The target is an HMA domain-containing protein from Ureaplasma.

Target sequence: MTYLLLTSSNMHCGSCATNIRDALKEFELSNLNVNILSNEIEVEFDENNYQIQQILDSLSKHGFSSEIVEQYKY

Starting minibinder sequence: SREELIRDIIRFLVKVKRRAKTEGVNEEAVVELVDRIIKKLSSASEEKLKKVKEEVENGDIEAFLMPEALEELLEILN

Predicted starting complex, target first:
């Protein structure tokens, strides 16, 4: 299981949470938390199913280029 | 569940790590100890995970900026 905390400077819109969830809807995530006020995206997933780069690429494709703040495998 | 316990512990410890970096309080020690604790979570028994979660739920983030408090969590996991 991978824990991933991301930040994106493009999260300041009223529909950003919906759009971020749409960008990640193809992934079977164990957890997804979008905090617009802190510009943070918290994601948990099975690293046997997905790579971190797939998450980042999908977000970037939808306009939410993101940086990794924290990552842990457990 | 075991995974939920681990997630809740990680979410708290990430907040502690970020607070130490933002305020510049014991940053090197806190970062090192938080990373060590998280590495041990995957191999820890559910009873140990429940005890660690209980400790972090009862504490404030600021209490865990002290390296001694983080070392106590490591002792639970040993």
């Amino acid at each position: 299981m991978t824990y991933l905390l991301l930040t994106s400077s493009n999260m300041h819109c009223g529909s950003c949470a919906t759009n971020i969830r749409d960008a990640l809807k193809e992934f079977e995530l164990s957890n997804l938390n979008v905090n617009i006020l802190s510009n943070e995206i918290e994601v948990e997933f099975d690293e046997n199913n997905y790579q971190i780069q797939q998450i980042l690429d999908s977000l970037s494709k939808h306009g939410f280029s993101s940086e990794i703040v924290e990552q842990y495998k457990y | 569940s075991r995974e939920e316990l681990i997630r809740d512990i990680i979410r708290f410890l990430v907040k502690v790590k970020r607070r130490a970096k933002t305020e510049g309080v014991n940053e090197e020690a806190v970062v090192e100890l938080v990373d060590r604790i998280i590495k041990k979570l995957s191999s820890a028994s559910e009873e140990k995970l429940k005890k660690v979660k209980e400790e972090v739920e009862n504490g404030d983030i600021e209490a865990f900026l002290m390296p001694e408090a983080l070392e106590e969590l490591l002792e639970i996991l040993n």

Every structure, and every gain, loss or lack of change in binding described here, is computed rather than measured.

The first step is I10→P in helix 1 of the binder, where the isoleucine rests against the target's Y3 and Y74. The model suggests that this replacement leaves predicted affinity far lower than before, and it cannot place the variant reliably on the target. Proline lacks a backbone NH and tends to kink a helix, so it probably disturbs helix 1 as well as removing the contact with the tyrosines.

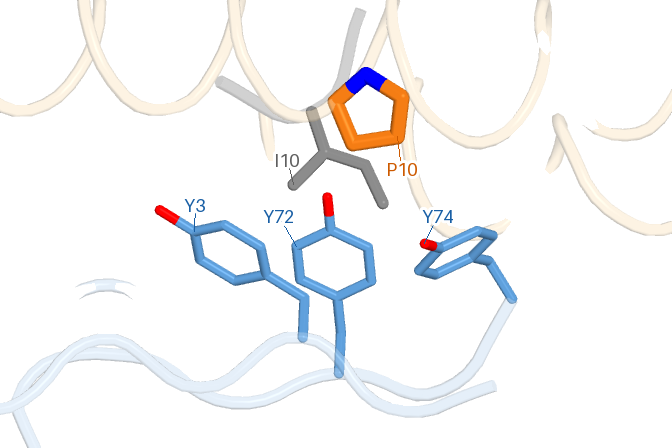
I10→P beside target Y3, Y72 and Y74, with the old side chain in gray, the new one in orange and the target's residues in blue. The close-ups each come from a single predicted structure, whose polar contacts are dashed; a bond that most other predictions lack is treated as absent in the text.

Next comes K17→R, also in helix 1. The lysine lies against the target's E70, forms a salt bridge with it and hydrogen-bonds to Y72. Looking at this replacement, the predicted binding verdict is unfavorable, and no dependable complex emerges. Arginine keeps the positive charge, but its broad, flat tip may not fit where lysine's compact amino group does.

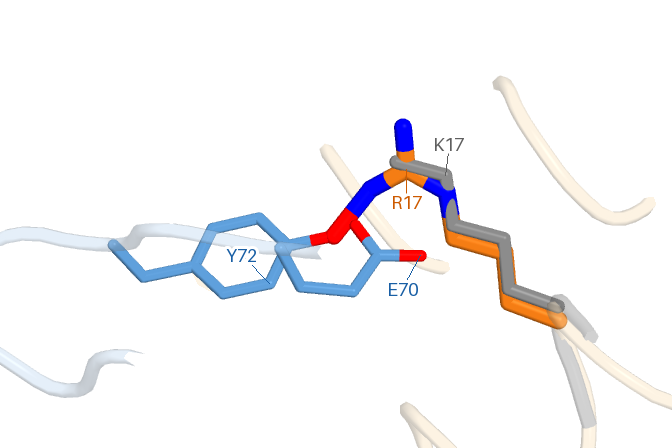
K17→R with target E70 and Y72.

The following step pairs V14→I in helix 1 with I38→V in helix 2. The old residues contact the target's Y3 and Y72, respectively. This variant is predicted to show much stronger binding than the starting design, and it becomes the parent sequence. I14 reaches the target's E70 and Y72 as well as Y3, while V38 stays against Y72. Meanwhile, binder K17 stops packing against E70, K21 loses its salt bridge to E70, and D35 loses its hydrogen bond to Y72. A better nonpolar fit around the tyrosines may outweigh these losses, though neither replacement can be credited alone.

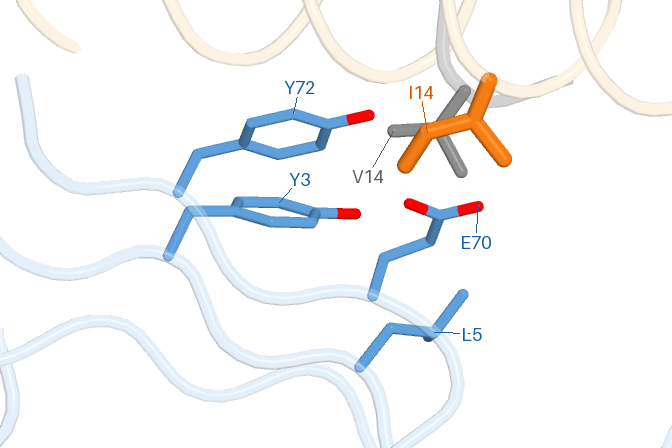
V14→I with target Y3, L5, E70 and Y72.

S42→G removes a helix 2 side chain that leans on the target's Y74. Relative to the parent sequence, it seems to favor complex formation in the model, and it is carried forward with I14 and V38. The glycine only grazes Y74, so the contacts do not explain the gain. Perhaps the serine crowds the ring or holds its hydroxyl in an awkward place.

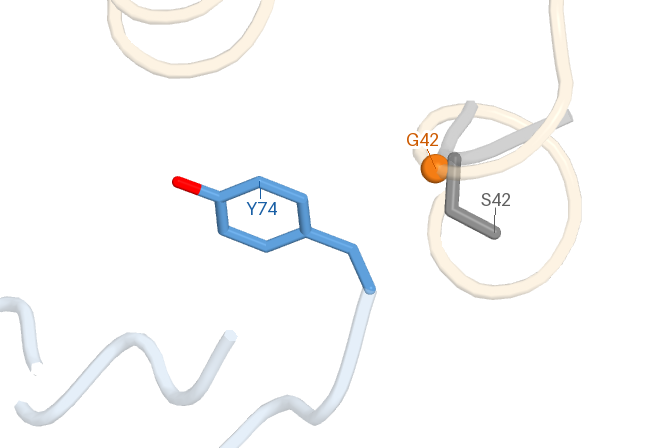
S42→G with target Y74.

Back in helix 1, R18→M replaces an arginine that forms a salt bridge with the target's E40. The model suggests that affinity ends up lower than before, so R18 stays. Methionine only brushes the target's V69, and binder I14 gains a contact with target L5. This extra nonpolar contact apparently cannot make up for the lost charge pair.

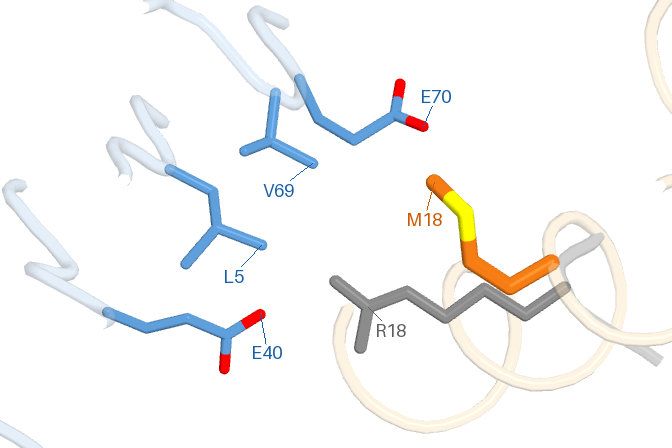
R18→M with target L5, E40, V69 and E70.

K39→S shortens a helix 2 residue that has only a glancing contact with the target's K73. Here the computed binding verdict is neutral, and the parent sequence is kept. Serine is just as marginally in touch with K73. Removing a positive charge near another might be expected to help, but the two lysines probably meet too little for it to matter.

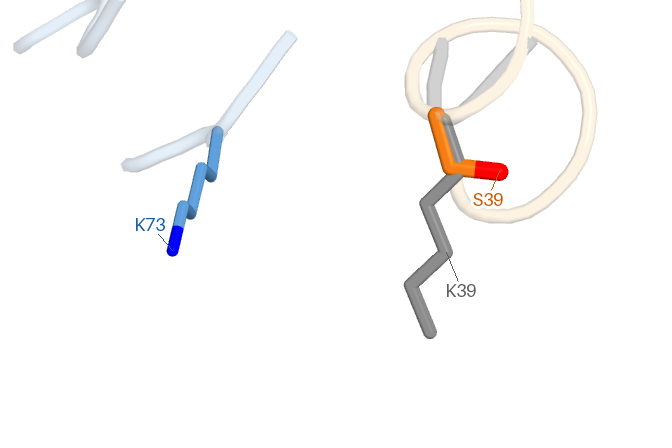
K39→S with target K73.

The next step combines R7→K and R18→H in helix 1. R7 lies along the target's N31 and E44 and forms a salt bridge with E44, while R18 pairs with E40. The variant is expected to bind far more weakly than the parent sequence, and its position on the target is uncertain. Lysine has less reach than arginine, and histidine is shorter still and mostly uncharged at neutral pH. Both salt bridges may suffer, but their shares of the loss cannot be separated.

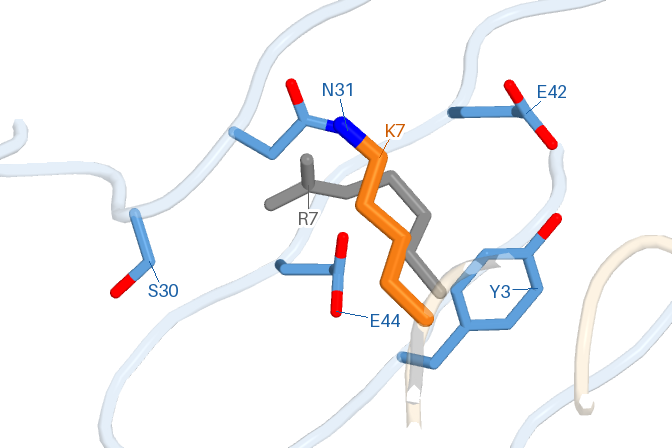
R7→K with target Y3, S30, N31, E42 and E44.

I14→L swaps one isomer for another at the helix 1 position that contacts the target's Y3, E70 and Y72. Relative to the parent sequence, it is predicted to disfavor complex formation, so isoleucine remains. Leucine touches the same residues, and binder D35 now lies against Y72 and hydrogen-bonds to it again. However, binder I10 loses the contact with Y72 that it has in the parent sequence. Moving the branch of the side chain may shift how that ring sits among its neighbors, at a cost the hydrogen bond does not repay.

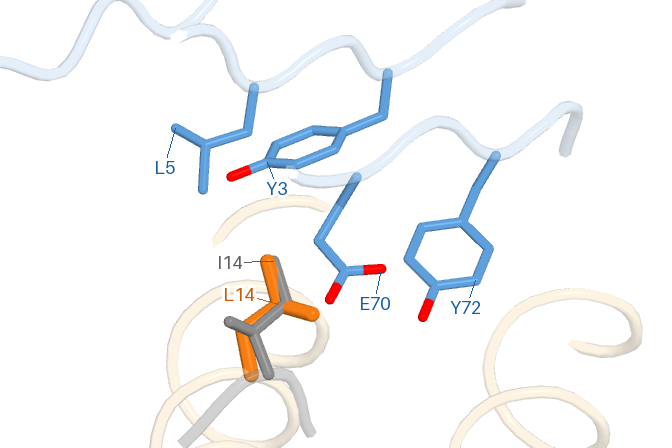
I14→L with target Y3, L5, E70 and Y72.

E54→R reverses a charge in helix 3, at a position with no lasting contact with the target. The model suggests that this leaves affinity about where it was, and it is not adopted. The arginine also stays clear of the target, although binder V34 settles against target Y72. Positive charge this far from the interface seems to offer little.

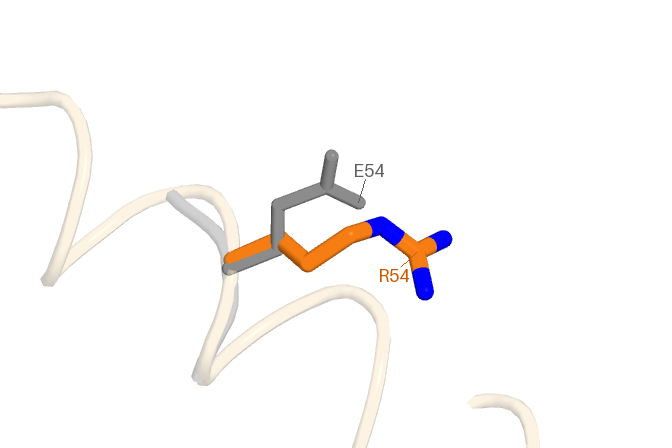
E54→R, with no target residue close enough to be drawn.

Near the start of helix 1, E3→A trims a glutamate that skims the target's M1 and S30. The predicted verdict on binding is neutral, and the parent sequence stands. Alanine makes no persistent contact, while binder V34 again meets target Y72. The glutamate's light touch at the rim appears dispensable.

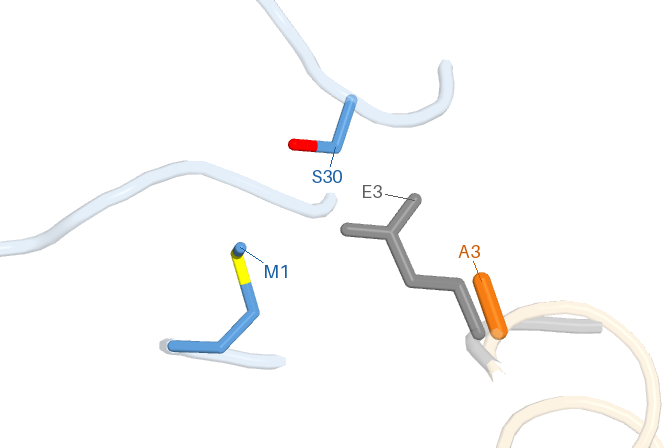
E3→A with target M1 and S30.

D35→E in helix 2 is tried together with I61→P in helix 4. D35 is only just within reach of the target's Y72, and I61 has no regular contact with the target. The variant is predicted to bind on par with the parent sequence, and neither replacement is kept. The longer E35 rests against Y72, while P61 remains out of contact. Either each change matters little or their effects cancel.

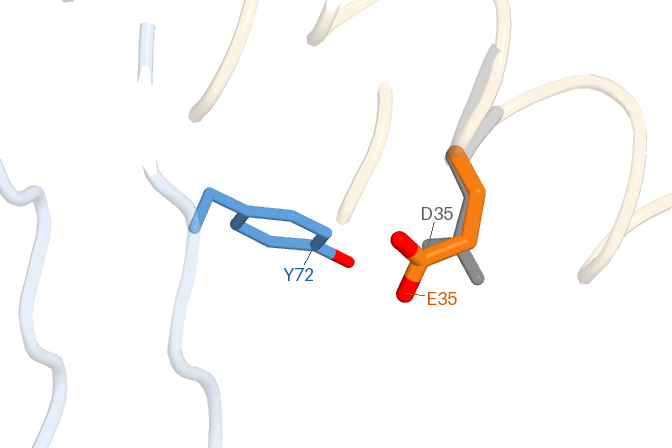
D35→E with target Y72.

Another pair, E3→V and I10→V, alters both the rim residue near the target's M1 and S30 and the isoleucine that now contacts its Y3, Y72 and Y74. Relative to the parent sequence, the pair seems to strongly disfavor complex formation, and the model finds no trustworthy binding arrangement. Since position 3 tolerates alanine, suspicion falls on V10, which may be too short to fill the space among the tyrosines. Neither valine is tested alone, however.

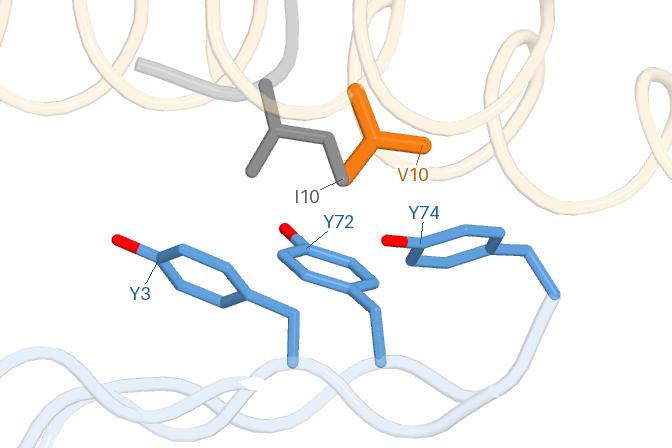
I10→V with target Y3, Y72 and Y74.

I6→R and R11→K come next, both in helix 1. I6 sits against the target's Y74, and R11 forms a salt bridge with its E42. The model suggests that affinity falls far below that of the parent sequence, with no convincing placement of the binder. Arginine brings charge into a nonpolar contact, and lysine may pair less well with E42. Either or both could be responsible.

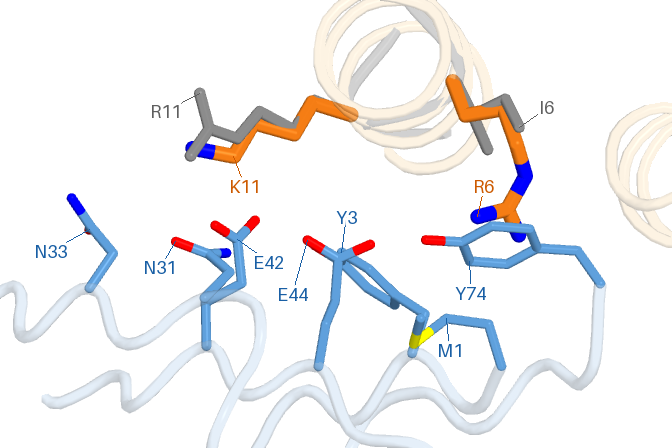
R11→K and I6→R laid onto the earlier design's pose, with target residues including Y3, E42, E44 and Y74.

R7→I puts a nonpolar residue in place of the arginine that lies along the target's N31 and forms a salt bridge with E44. Looking at this replacement, the computed binding verdict is unfavorable. Isoleucine still contacts both N31 and E44, but the salt bridge is gone. Covering this polar patch is apparently not enough without an interaction that satisfies the glutamate.

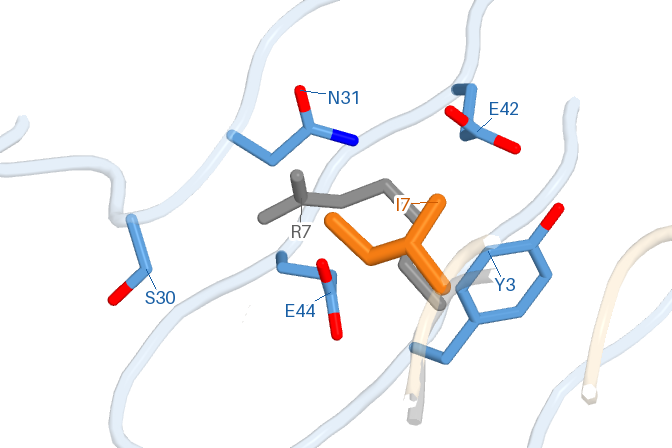
R7→I with target Y3, S30, N31, E42 and E44.

The next step joins V34→I, at a helix 2 position that lightly touches the target's Y72, with E68→S in helix 5, which makes no sustained contact. This variant is expected to bind about as well as the parent sequence, which is retained. I34 makes fuller contact with Y72, and S68 stays away from the target. Binder K17 gains packing against target E70 but loses its hydrogen bond to Y72, so the pair may simply trade one interaction for another.

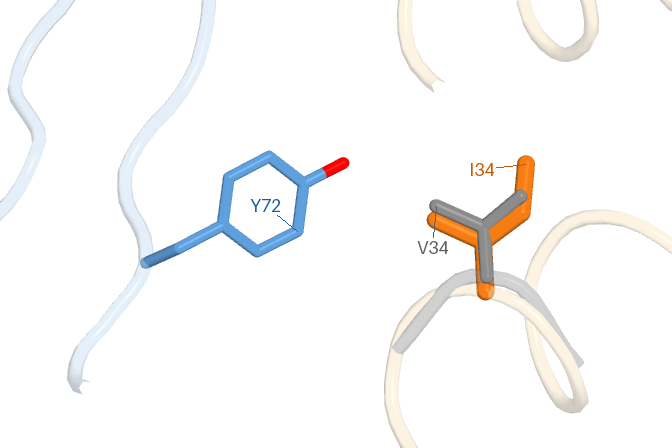
V34→I with target Y72.

I10→Y places an aromatic ring where the isoleucine meets the target's Y3, Y72 and Y74. Relative to the parent sequence, it is predicted to disfavor complex formation sharply, and the binder cannot be positioned with confidence. Aromatic rings can stack well, but this one is probably too bulky for the space. Together with the proline and valine variants, it suggests a site closely matched to isoleucine.

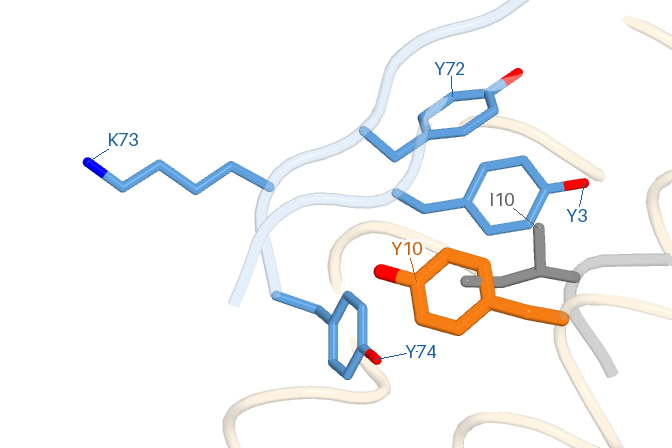
I10→Y with target Y3, Y72, K73 and Y74.

R11→A cuts back the helix 1 arginine that pairs with the target's E42. The model suggests that this leaves affinity far lower than before. Alanine keeps no stable contact with the target. Because it suits a helix well and is the only change, the loss most likely reflects the missing arginine side chain and its salt bridge.

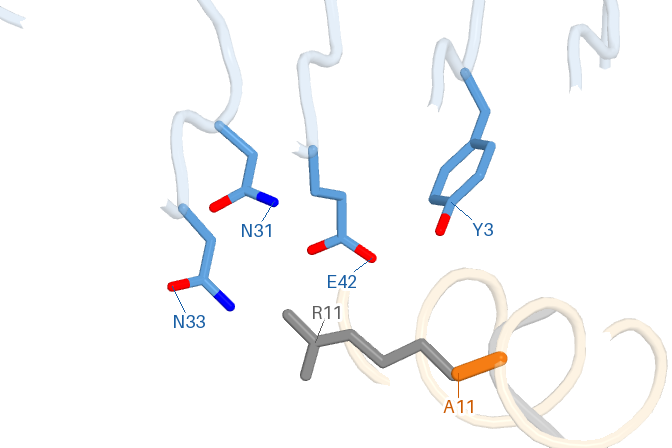
R11→A with target Y3, N31, N33 and E42.

The best design overall carries V14→I, I38→V and S42→G. It is predicted to bind much better than the starting design, and its interface is modelled with confidence.

Final sequence: SREELIRDIIRFLIKVKRRAKTEGVNEEAVVELVDRIVKKLGSASEEKLKKVKEEVENGDIEAFLMPEALEELLEILN

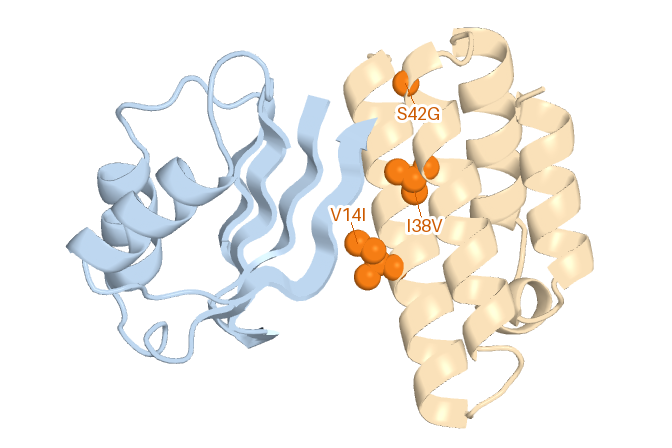
The whole final complex, with the target in pale blue, the binder in pale orange and the side chains that differ from the start as orange spheres.

The predictions favor a binder that lays closely fitted aliphatic side chains over the tyrosines on the target's strands. Binder I6 meets Y74, I10 meets Y3, Y72 and Y74, I14 meets Y3, E70 and Y72, and V38 meets Y72. Shape matters here: no variant that replaces I10 holds up, and isoleucine beats leucine at position 14. Glycine is preferred to serine at position 42, beside the target's Y74.

Around this patch, the predictions favor positive side chains on helix 1 that pair with the target's glutamates: R7 with E44, R11 with E42, R18 with E40, and K17 with E70, the lysine also hydrogen-bonding to Y72. They argue against proline or a bulky ring at position 10, nonpolar replacements for these arginines, and assuming that lysine and arginine are interchangeable. Changes at the rim or away from the interface, such as E3→A, K39→S and E54→R, bring no predicted gain.